Nanobody mutations at a mixed surface of Pseudomonas PrtN

The target, a pyocin activator PrtN family protein from Pseudomonas, presents aromatic and aliphatic side chains, charges of both signs and a polar C-terminal tail within one site. A nanobody binding there has to cover the greasy parts without stranding the polar ones. All structures and effects on binding described here come from computation, not experiment.

Target sequence: MITTLERLTAKHNKEVLTLTEVREEYFQGITTKHLQRLMREGKVTLKVTQPYPGRRAPKVVHLADLADWLDELANSNKPAAHQAA

Starting nanobody: QVQLVESGGGLVQAGGSLRLSCAASGSTSRINLKGWYRQAPGKERELVAAIFNSGRLNYADSVKGRFTISRDNAKNTVYLQMNSLKPEDTAVYYCNFFRFSLEGGRFDYDDYWGKGTPVTVSS

Predicted starting complex, target first:
């Protein structure tokens, strides 16, 4: 009964990771530049935020959003759903 | 290996419609994202529309309400219906099949592209 968020919280013991920390932990086979390209292409739909405006502001990932993305990844490996819309 | 062949591009007047098709051959069992991308001269390739294996859809803001992605899993084919075409839609359109997985922190992916089908929208 442990949710993905509970597991991540226990692992990281904080609410937020930097994008660099996420890459180092979950995207070990690619560079940060490569990861950002996949995000721009809509292939990695991980939500990334900046705590304040500016191109130099750090890019961070909330653990709740990381948990959602990991769950979506698992769902994307299932048979295609019926397209009703 | 996956091979992708796009068709349906061409020259069309503004306000017109085109339907692009992308036929896939080869081993597609692990593909979990299919999509259309486009590249105009001097610009970066950009997302147009994608469909996840789950059925979730993703459209670029510039095409919402005008373009529709769909699929026929039995035929291994993905489509892009393009309505209300504008000169700004002029580009080479590429089909992409994308496989990704995450095991023990290691992200792995394969990225299959077609050769593209040119679309020209005249005013």
């Amino acid at each position: 009964m442990i949710t993905t968020l509970e597991r991540l919280t226990a692992k990281h013991n904080k609410e937020v990771l930097t994008l660099t920390e996420v890459r180092e932990e979950y995207f070990q086979g690619i560079t940060t530049k490569h990861l950002q390209r996949l995000m721009r292409e809509g292939k990695v739909t991980l939500k990334v935020t900046q705590p304040y405006p500016g191109r130099r502001a750090p890019k961070v990932v909330h653990l709740a959003d990381l948990a959602d993305w990991l769950d979506e990844l698992a769902n994307s490996n299932k048979p295609a759903a019926h397209q009703a819309a | 290996q996956v091979q992708l062949v796009e068709s349906g591009g061409g020259l069309v007047q503004a306000g017109g419609s085109l339907r692009l098709s992308c036929a896939a051959s080869g081993s597609t069992s692990r593909i979990n994202l299919k999509g259309w991308y486009r590249q105009a001269p001097g610009k970066e390739r950009e997302l147009v529309a994608a469909i996840f294996n789950s059925g979730r859809l993703n459209y670029a803001d510039s095409v919402k309400g005008r373009f529709t992605i769909s699929r026929d899993n039995a035929k291994n084919t993905v489509y892009l219906q393009m309505n209300s075409l504008k000169p700004e839609d002029t580009a080479v359109y590429y089909c992409n099949f994308f496989r990704f997985s995450l095991e023990g922190g290691r992200f792995d992916y394969d990225d299959y592209w077609g050769k593209g089908t040119p679309v020209t929208v005249s005013s």

Numbering runs sequentially along each chain, with no antibody scheme, and residues belong to the nanobody unless marked as the target's. Each round mutates the incumbent, the best design so far, and mutations carry forward only when they improve on it.

Round 1 puts tyrosine in place of Asn53, a CDR2 residue that hydrogen-bonds to the backbone of target Ser76 and Lys78. The mutation is expected to leave binding as is, so the starting design remains the incumbent. The ring packs against target Ser76, perhaps making up for the lost hydrogen bonds.

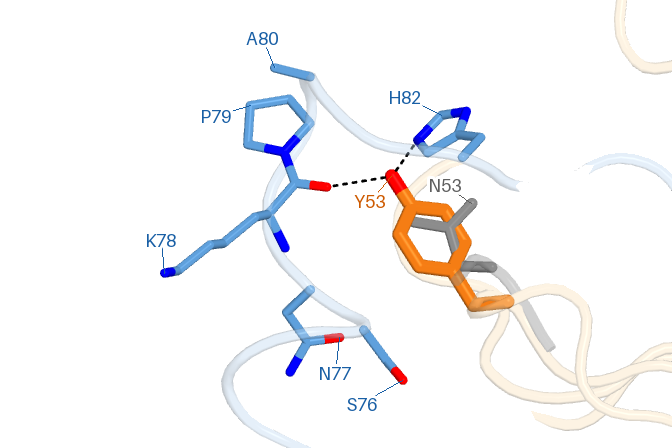
Tyrosine (orange) in place of Asn53 (gray), with target residues including Ser76, Lys78 and Ala80 in blue. Each close-up shows one of several predicted models, with close polar atoms joined by dashes; the text counts only contacts that most of the models share.

Round 2 tries serine in place of Phe100, which rests on target Leu73 from CDR3. It would seem that this leaves predicted affinity higher, and Ser100 is kept. Serine only grazes target Leu73 and Asn77. The contacts do not explain the gain, though a small polar group may fit more easily where the greasy patch meets the tail.

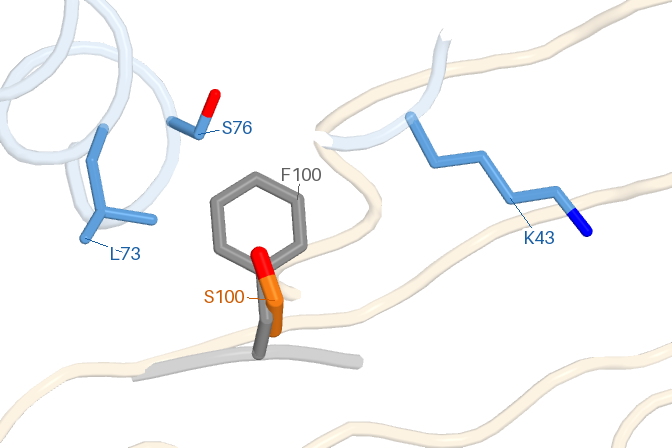
Serine in place of Phe100, with target Lys43, Leu73 and Ser76.

Round 3 has alanine in place of Phe107, whose ring sits in CDR3 against target Phe27, Ile30, Val44 and Trp69. Relative to the incumbent, the mutation seems in the model to disfavor complex formation, and it is dropped. Alanine makes only a backbone hydrogen bond, to target Tyr26. A methyl group presumably leaves too much of this hydrophobic pocket empty.

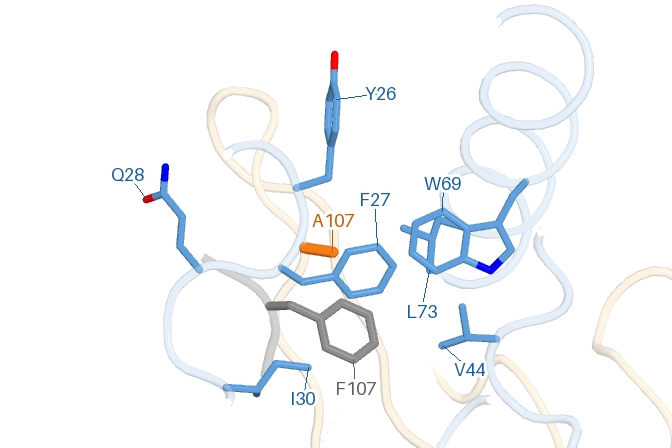
Alanine in place of Phe107, with target Phe27, Ile30, Val44 and Trp69.

Round 4 puts leucine in place of Gly55, Ser101 and Phe107. The glycine has no steady contact, the serine brushes target Leu73 and Asn77, and the phenylalanine occupies the pocket. This form is predicted to perform worse than the incumbent and is set aside. Leu55 and Leu101 hardly reach the target, and Leu107 packs only against target Phe27. Poorer pocket filling is a plausible cause, but the mutations cannot be separated.

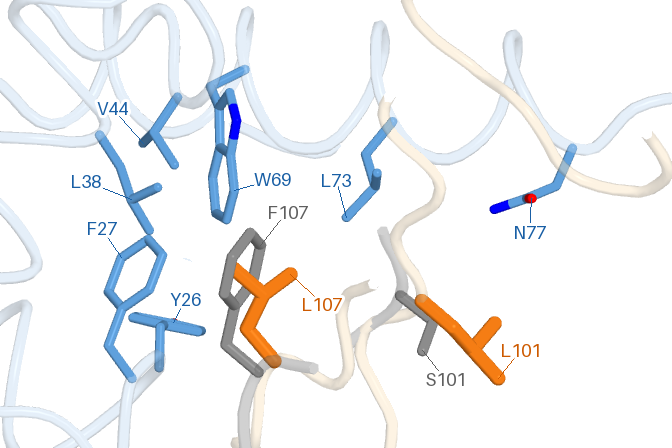
Leucine in place of Phe107 and Ser101, with target Phe27, Trp69, Leu73 and Asn77.

Round 5 combines tyrosine in place of Asn53, now hydrogen-bonded to target Gln83, with serine in place of Phe98, a CDR3 residue lying on target Leu38 and Lys43. The predicted call is better, and both are kept. Tyr53 lies along target Asn75, Ser76 and Gln83, while Ser98 makes no lasting contact. New hydrogen bonds from Asn32 to target Ser76 and from Tyr109 to target Lys43 may contribute, but neither mutation can take the credit alone.

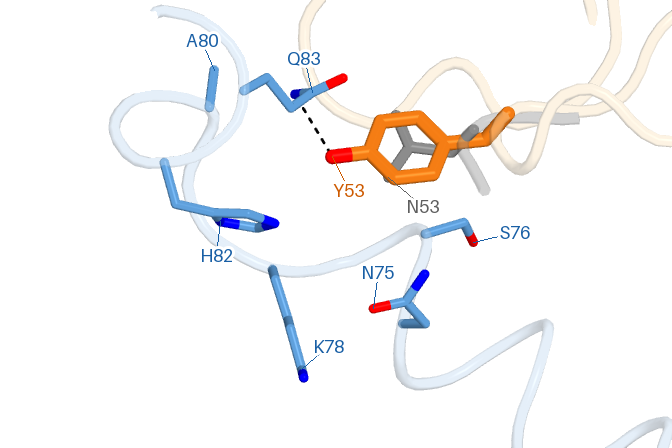
Tyrosine in place of Asn53, with target Asn75, Ser76 and Gln83.

Round 6 brings alanine in place of Gly105 and tyrosine in place of Phe107. Both original residues make backbone hydrogen bonds with target Gln28, and the ring contacts target Phe27, Ile30 and Trp69. Modelled binding is at parity with the incumbent, which stays. Tyr107 keeps the same partners, and Ala105 adds packing against target Gln28. The pocket appears to accept either aromatic ring.

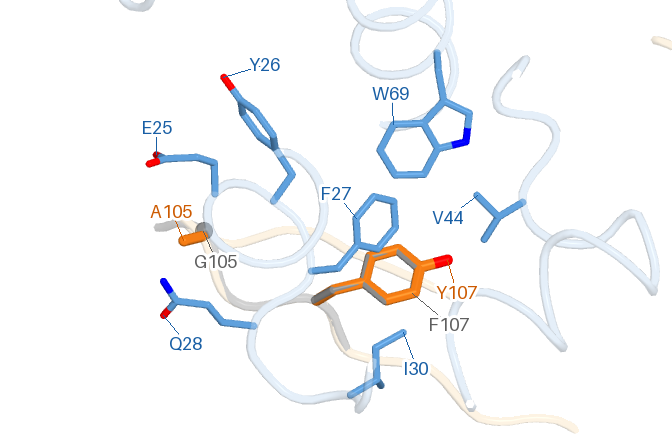
Tyrosine in place of Phe107 and alanine in place of Gly105, with target Phe27, Gln28, Ile30 and Trp69.

Round 7 tries proline in place of Ser101, which skims target Leu73 and Asn77, and isoleucine in place of the pocket residue Phe107. The pair is expected to weaken binding greatly and is discarded. Ile107 touches target Phe27, Trp69 and Leu73 but not Ile30, and the backbone bonds from positions 105 and 107 to target Gln28 disappear. Proline may distort CDR3, isoleucine may stand in poorly for a flat ring, or both.

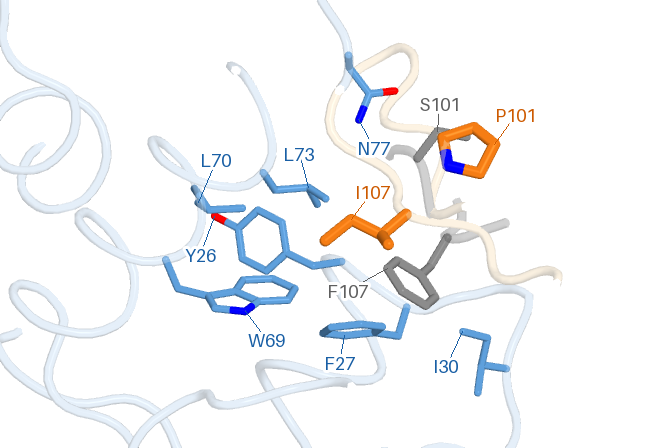
Isoleucine in place of Phe107 and proline in place of Ser101, with target Phe27, Trp69, Leu73 and Asn77.

Round 8 introduces threonine in place of Ser54, phenylalanine in place of Ser98 and valine in place of Glu103. Of the old residues, only Ser54 has a steady contact, a hydrogen bond to target Glu72. It would seem that computed affinity ends up higher, and all three carry forward. Phe98 again packs against target Lys43, Thr54 and Val103 have no regular partner, and Tyr53 gains contact with target Glu72. Restored packing may help, but round 5 improves while removing this same ring, so the cause is uncertain.

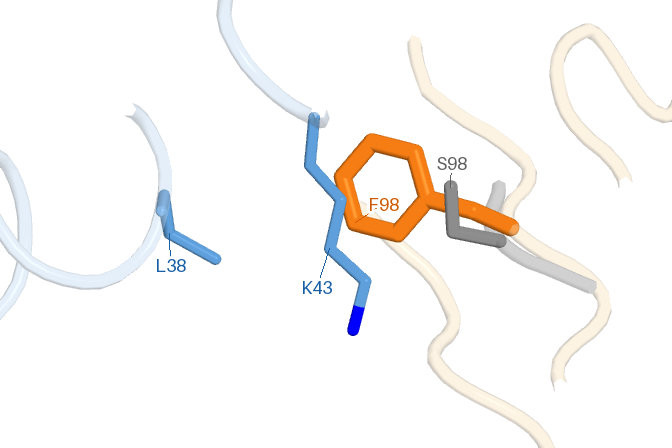
Phenylalanine in place of Ser98, with target Leu38 and Lys43.

Round 9 has serine in place of Arg30, leucine in place of Phe52 and leucine in place of Tyr109. Arg30 in CDR1 touches target Asn77, Phe52 in CDR2 touches target Thr45, and Tyr109 in CDR3 covers target His34 and Leu38, hydrogen-bonding to the histidine. Relative to the incumbent, the set seems in the model to strongly disfavor complex formation and is dropped. The nanobody shifts, Ser30 and Leu52 make only glancing contact, and Leu109 moves to target Phe27. Shortening all three side chains probably removes support for the original orientation.

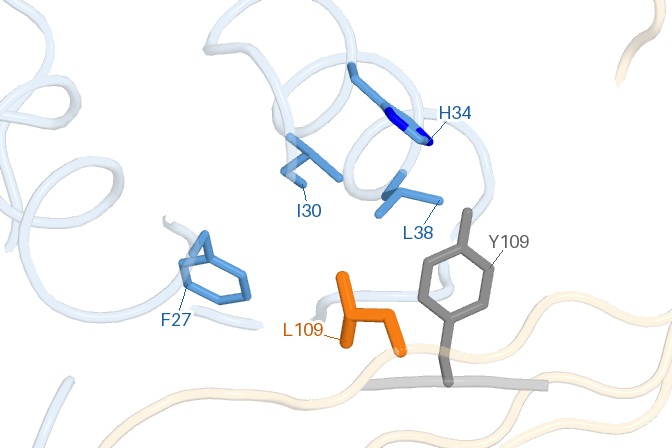
Leucine in place of Tyr109, with target Phe27, Ile30, His34 and Leu38.

Round 10 puts lysine in place of Arg56, which forms a salt bridge from CDR2 to target Glu72. This form is predicted to perform on a par with the incumbent, so arginine stays. Lysine finds no steady partner, suggesting that the bridge contributes little, as is common for solvent-exposed ion pairs.

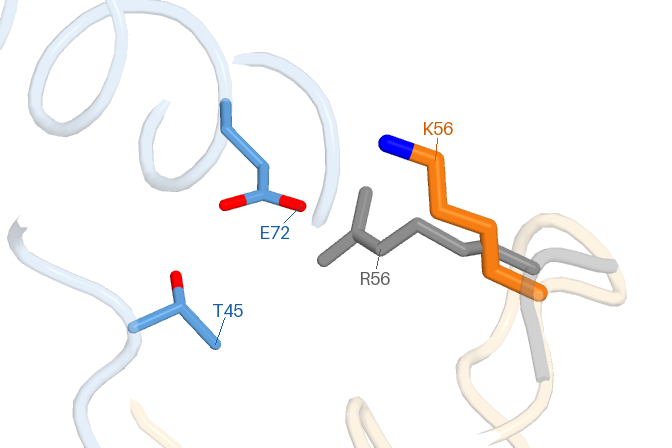
Lysine in place of Arg56, with target Thr45 and Glu72.

Round 11 combines alanine in place of Asn32, arginine in place of Asn58 and leucine in place of Phe98. Asn32 lightly touches target Leu73, Ser76 and His82, Asn58 brushes target Gly42, and Phe98 leans on target Lys43. The predicted call is far worse, and none is kept. The model finds no reliable placement for the nanobody, so contacts cannot say which mutation is responsible.

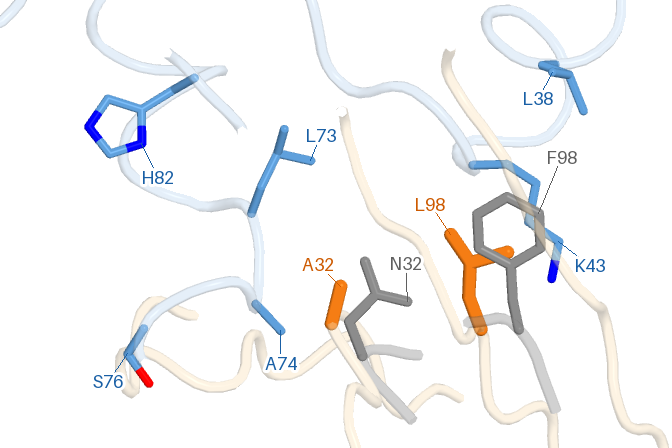
Alanine in place of Asn32 and leucine in place of Phe98, with target Leu38, Lys43, Leu73 and Ser76.

Round 12 tries lysine in place of Leu33, a CDR1 residue packed against target Lys43. Modelled binding shows a large loss relative to the incumbent, and leucine stays. Lys33 still touches target Lys43, but the nanobody changes position. Leucine can cover the hydrocarbon stem of that lysine without repelling its tip, whereas a second positive charge probably cannot.

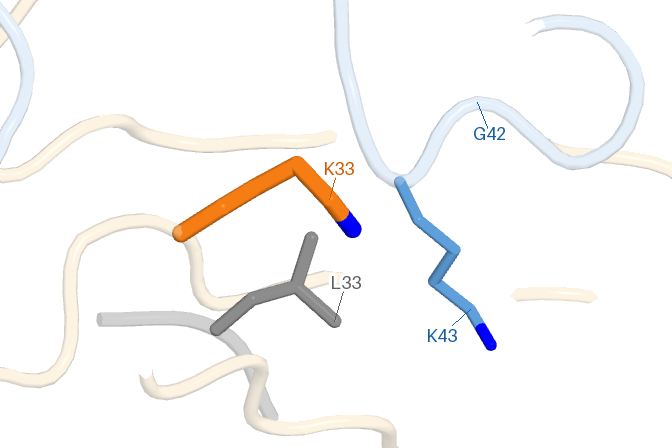
Lysine in place of Leu33, with target Gly42 and Lys43.

Round 13 brings glutamate in place of Ile31, aspartate in place of Asn96 and tyrosine in place of Gly105. The Ile31 backbone hydrogen-bonds to target His82, Asn96 grazes target Lys43, and Gly105 skims target Glu25 and Tyr26. The set is expected to weaken binding sharply and is discarded. Asp96 gains a salt bridge to target Lys43, but Glu31 loses contact and Tyr105 only brushes target Arg7, Glu25 and Tyr26. The new ion pair apparently fails to repay the combined cost, which may include stripping water from the added charges.

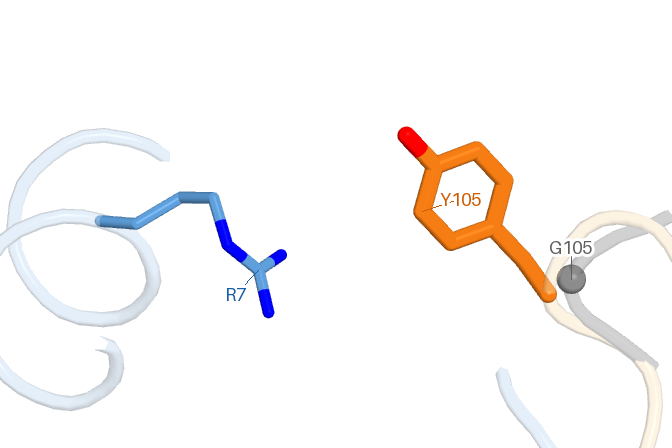
Tyrosine in place of Gly105, with target Arg7.

Round 14 has histidine in place of Arg106, which lies against target Gln28 from CDR3. It would seem that predicted affinity stays where it was, and the incumbent stands. Histidine keeps that packing and adds a hydrogen bond to the backbone of target Glu25. The position appears not to need arginine's length or charge.

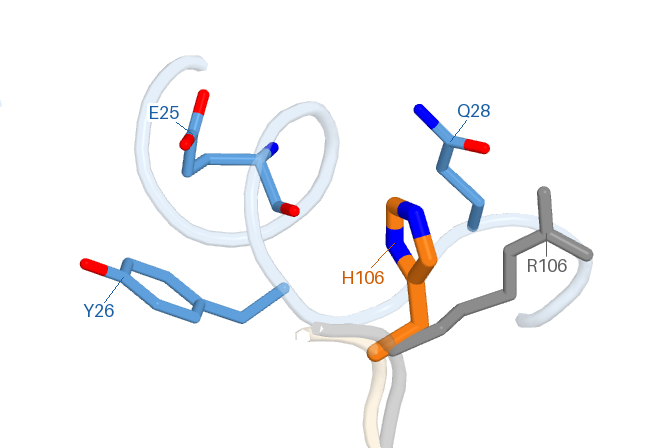
Histidine in place of Arg106, with target Glu25, Tyr26 and Gln28.

Round 15 puts phenylalanine in place of Tyr53, serine in place of Phe98 and arginine in place of Gly105. Tyr53 hydrogen-bonds to target Glu72, Asn75 and Ser76, Phe98 rests on target Lys43, and Gly105 is just within reach of target Glu25 and Tyr26. Relative to the incumbent, the set seems in the model to heavily disfavor complex formation and is dropped. No dependable binding geometry emerges. Ser98 is tolerated earlier, so the missing hydroxyl at 53 and the bulk at 105 are reasonable but unproven suspects.

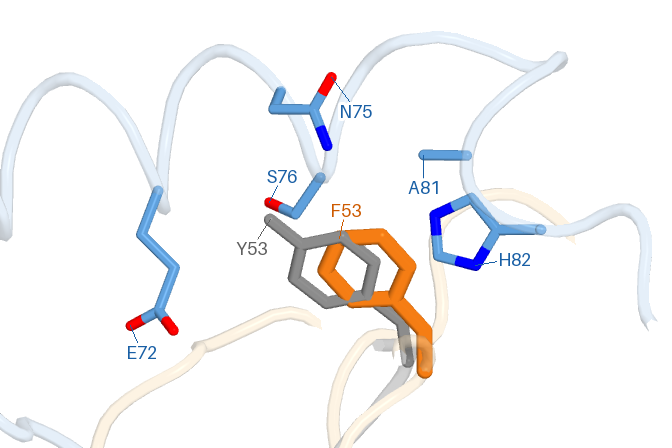
Phenylalanine in place of Tyr53, laid onto the earlier design's pose, with target Glu72, Asn75 and Ser76.

Round 16 pairs proline in place of Ile31, whose backbone bonds to target His82, with threonine in place of Gly105, at the fringe of target Glu25 and Tyr26. This form is predicted to perform worse than the incumbent and is set aside. Thr105 gains packing and hydrogen bonds with target Gln28, while Pro31 has no stable contact. Proline lacks a backbone NH and stiffens CDR1, which may outweigh those gains.

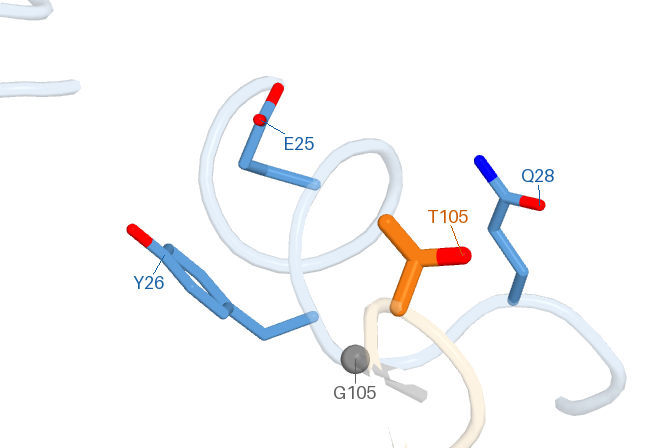
Threonine in place of Gly105, with target Glu25, Tyr26 and Gln28.

Round 17 restores asparagine in place of Tyr53, whose ring spreads over target Glu72, Asn75, Ser76, Ala81 and His82. The predicted call is better, and Asn53 is kept. It hydrogen-bonds to the backbone of target Ser76 and Ala81. Thr54 now meets target Ser76, and Ser29 and framework Asn73 gain hydrogen bonds to the tail. The smaller amide may let the tail settle closer, though the tie in round 1 suggests this depends on the surrounding residues.

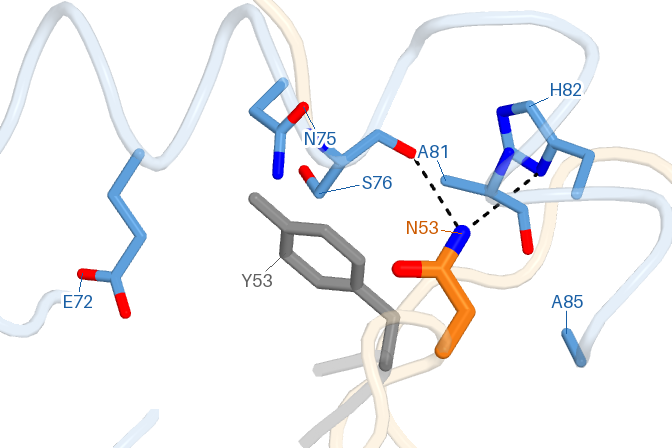
Asparagine in place of Tyr53, with target Ser76, Ala81, His82 and Ala85.

Round 18 tries isoleucine in place of Leu33, the neighbor of target Lys43. Modelled binding shows a loss relative to the incumbent, and leucine is retained. Ile33 still packs against the lysine, but Ser29 loses target His82 and Asn53 loses target Ala81. Branching next to the backbone may nudge CDR1 enough to loosen the hold on the tail.

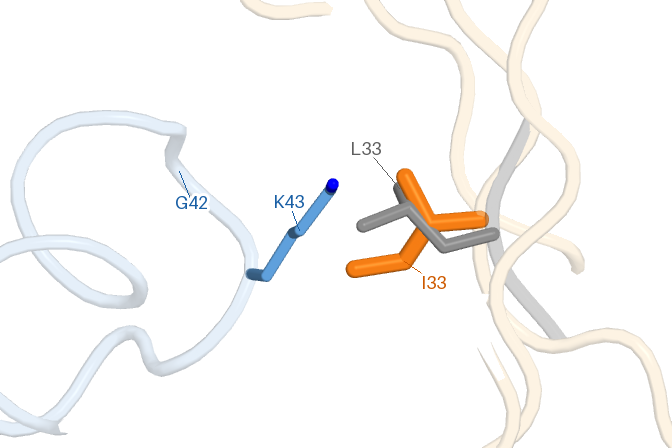
Isoleucine in place of Leu33, with target Gly42 and Lys43.

The best design overall comes from round 17. It differs from the start by threonine in place of Ser54, serine in place of Phe100 and valine in place of Glu103. Its predicted binding is far better, and its interface is modelled with confidence.

Final nanobody: QVQLVESGGGLVQAGGSLRLSCAASGSTSRINLKGWYRQAPGKERELVAAIFNTGRLNYADSVKGRFTISRDNAKNTVYLQMNSLKPEDTAVYYCNFFRSSLVGGRFDYDDYWGKGTPVTVSS

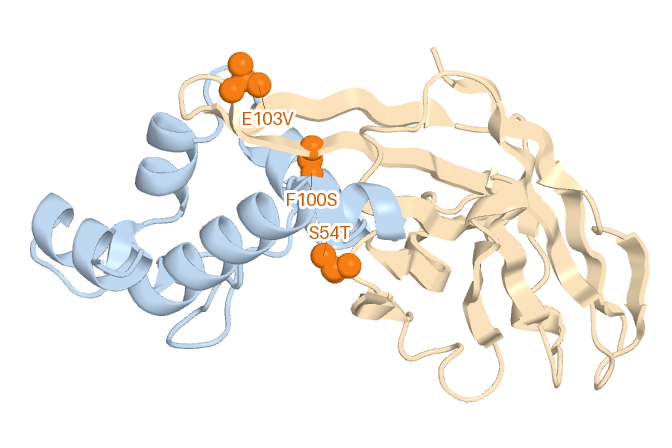
The final complex, with the target pale blue, the nanobody pale orange and side chains that differ from the start as orange spheres.

For this target, the predictions favor an aromatic ring at position 107, in the pocket around target Phe27 and Trp69. Every variant with alanine, leucine or isoleucine there is predicted to bind less well. Beside it, Tyr109 covers target Ile30, His34 and Leu38 and looks worth keeping, although it is never mutated alone. Around target Lys43, the predictions favor leucine at 33 and argue against both a like charge and isoleucine. Tyr37, Phe98 and the Asp111 salt bridge complete that patch, though the need for a ring at 98 is unsettled.

Toward the tail, the predictions favor small polar side chains: serine at 100 and, in the final context, asparagine at 53 to bond with the target backbone. Positions 56 and 106 tolerate the substitutions tried. Proline at 31 or 101 and large residues at 105 appear only in combinations with weaker predicted binding and are best treated with caution. An added salt bridge or hydrogen bond does not by itself ensure a better prediction.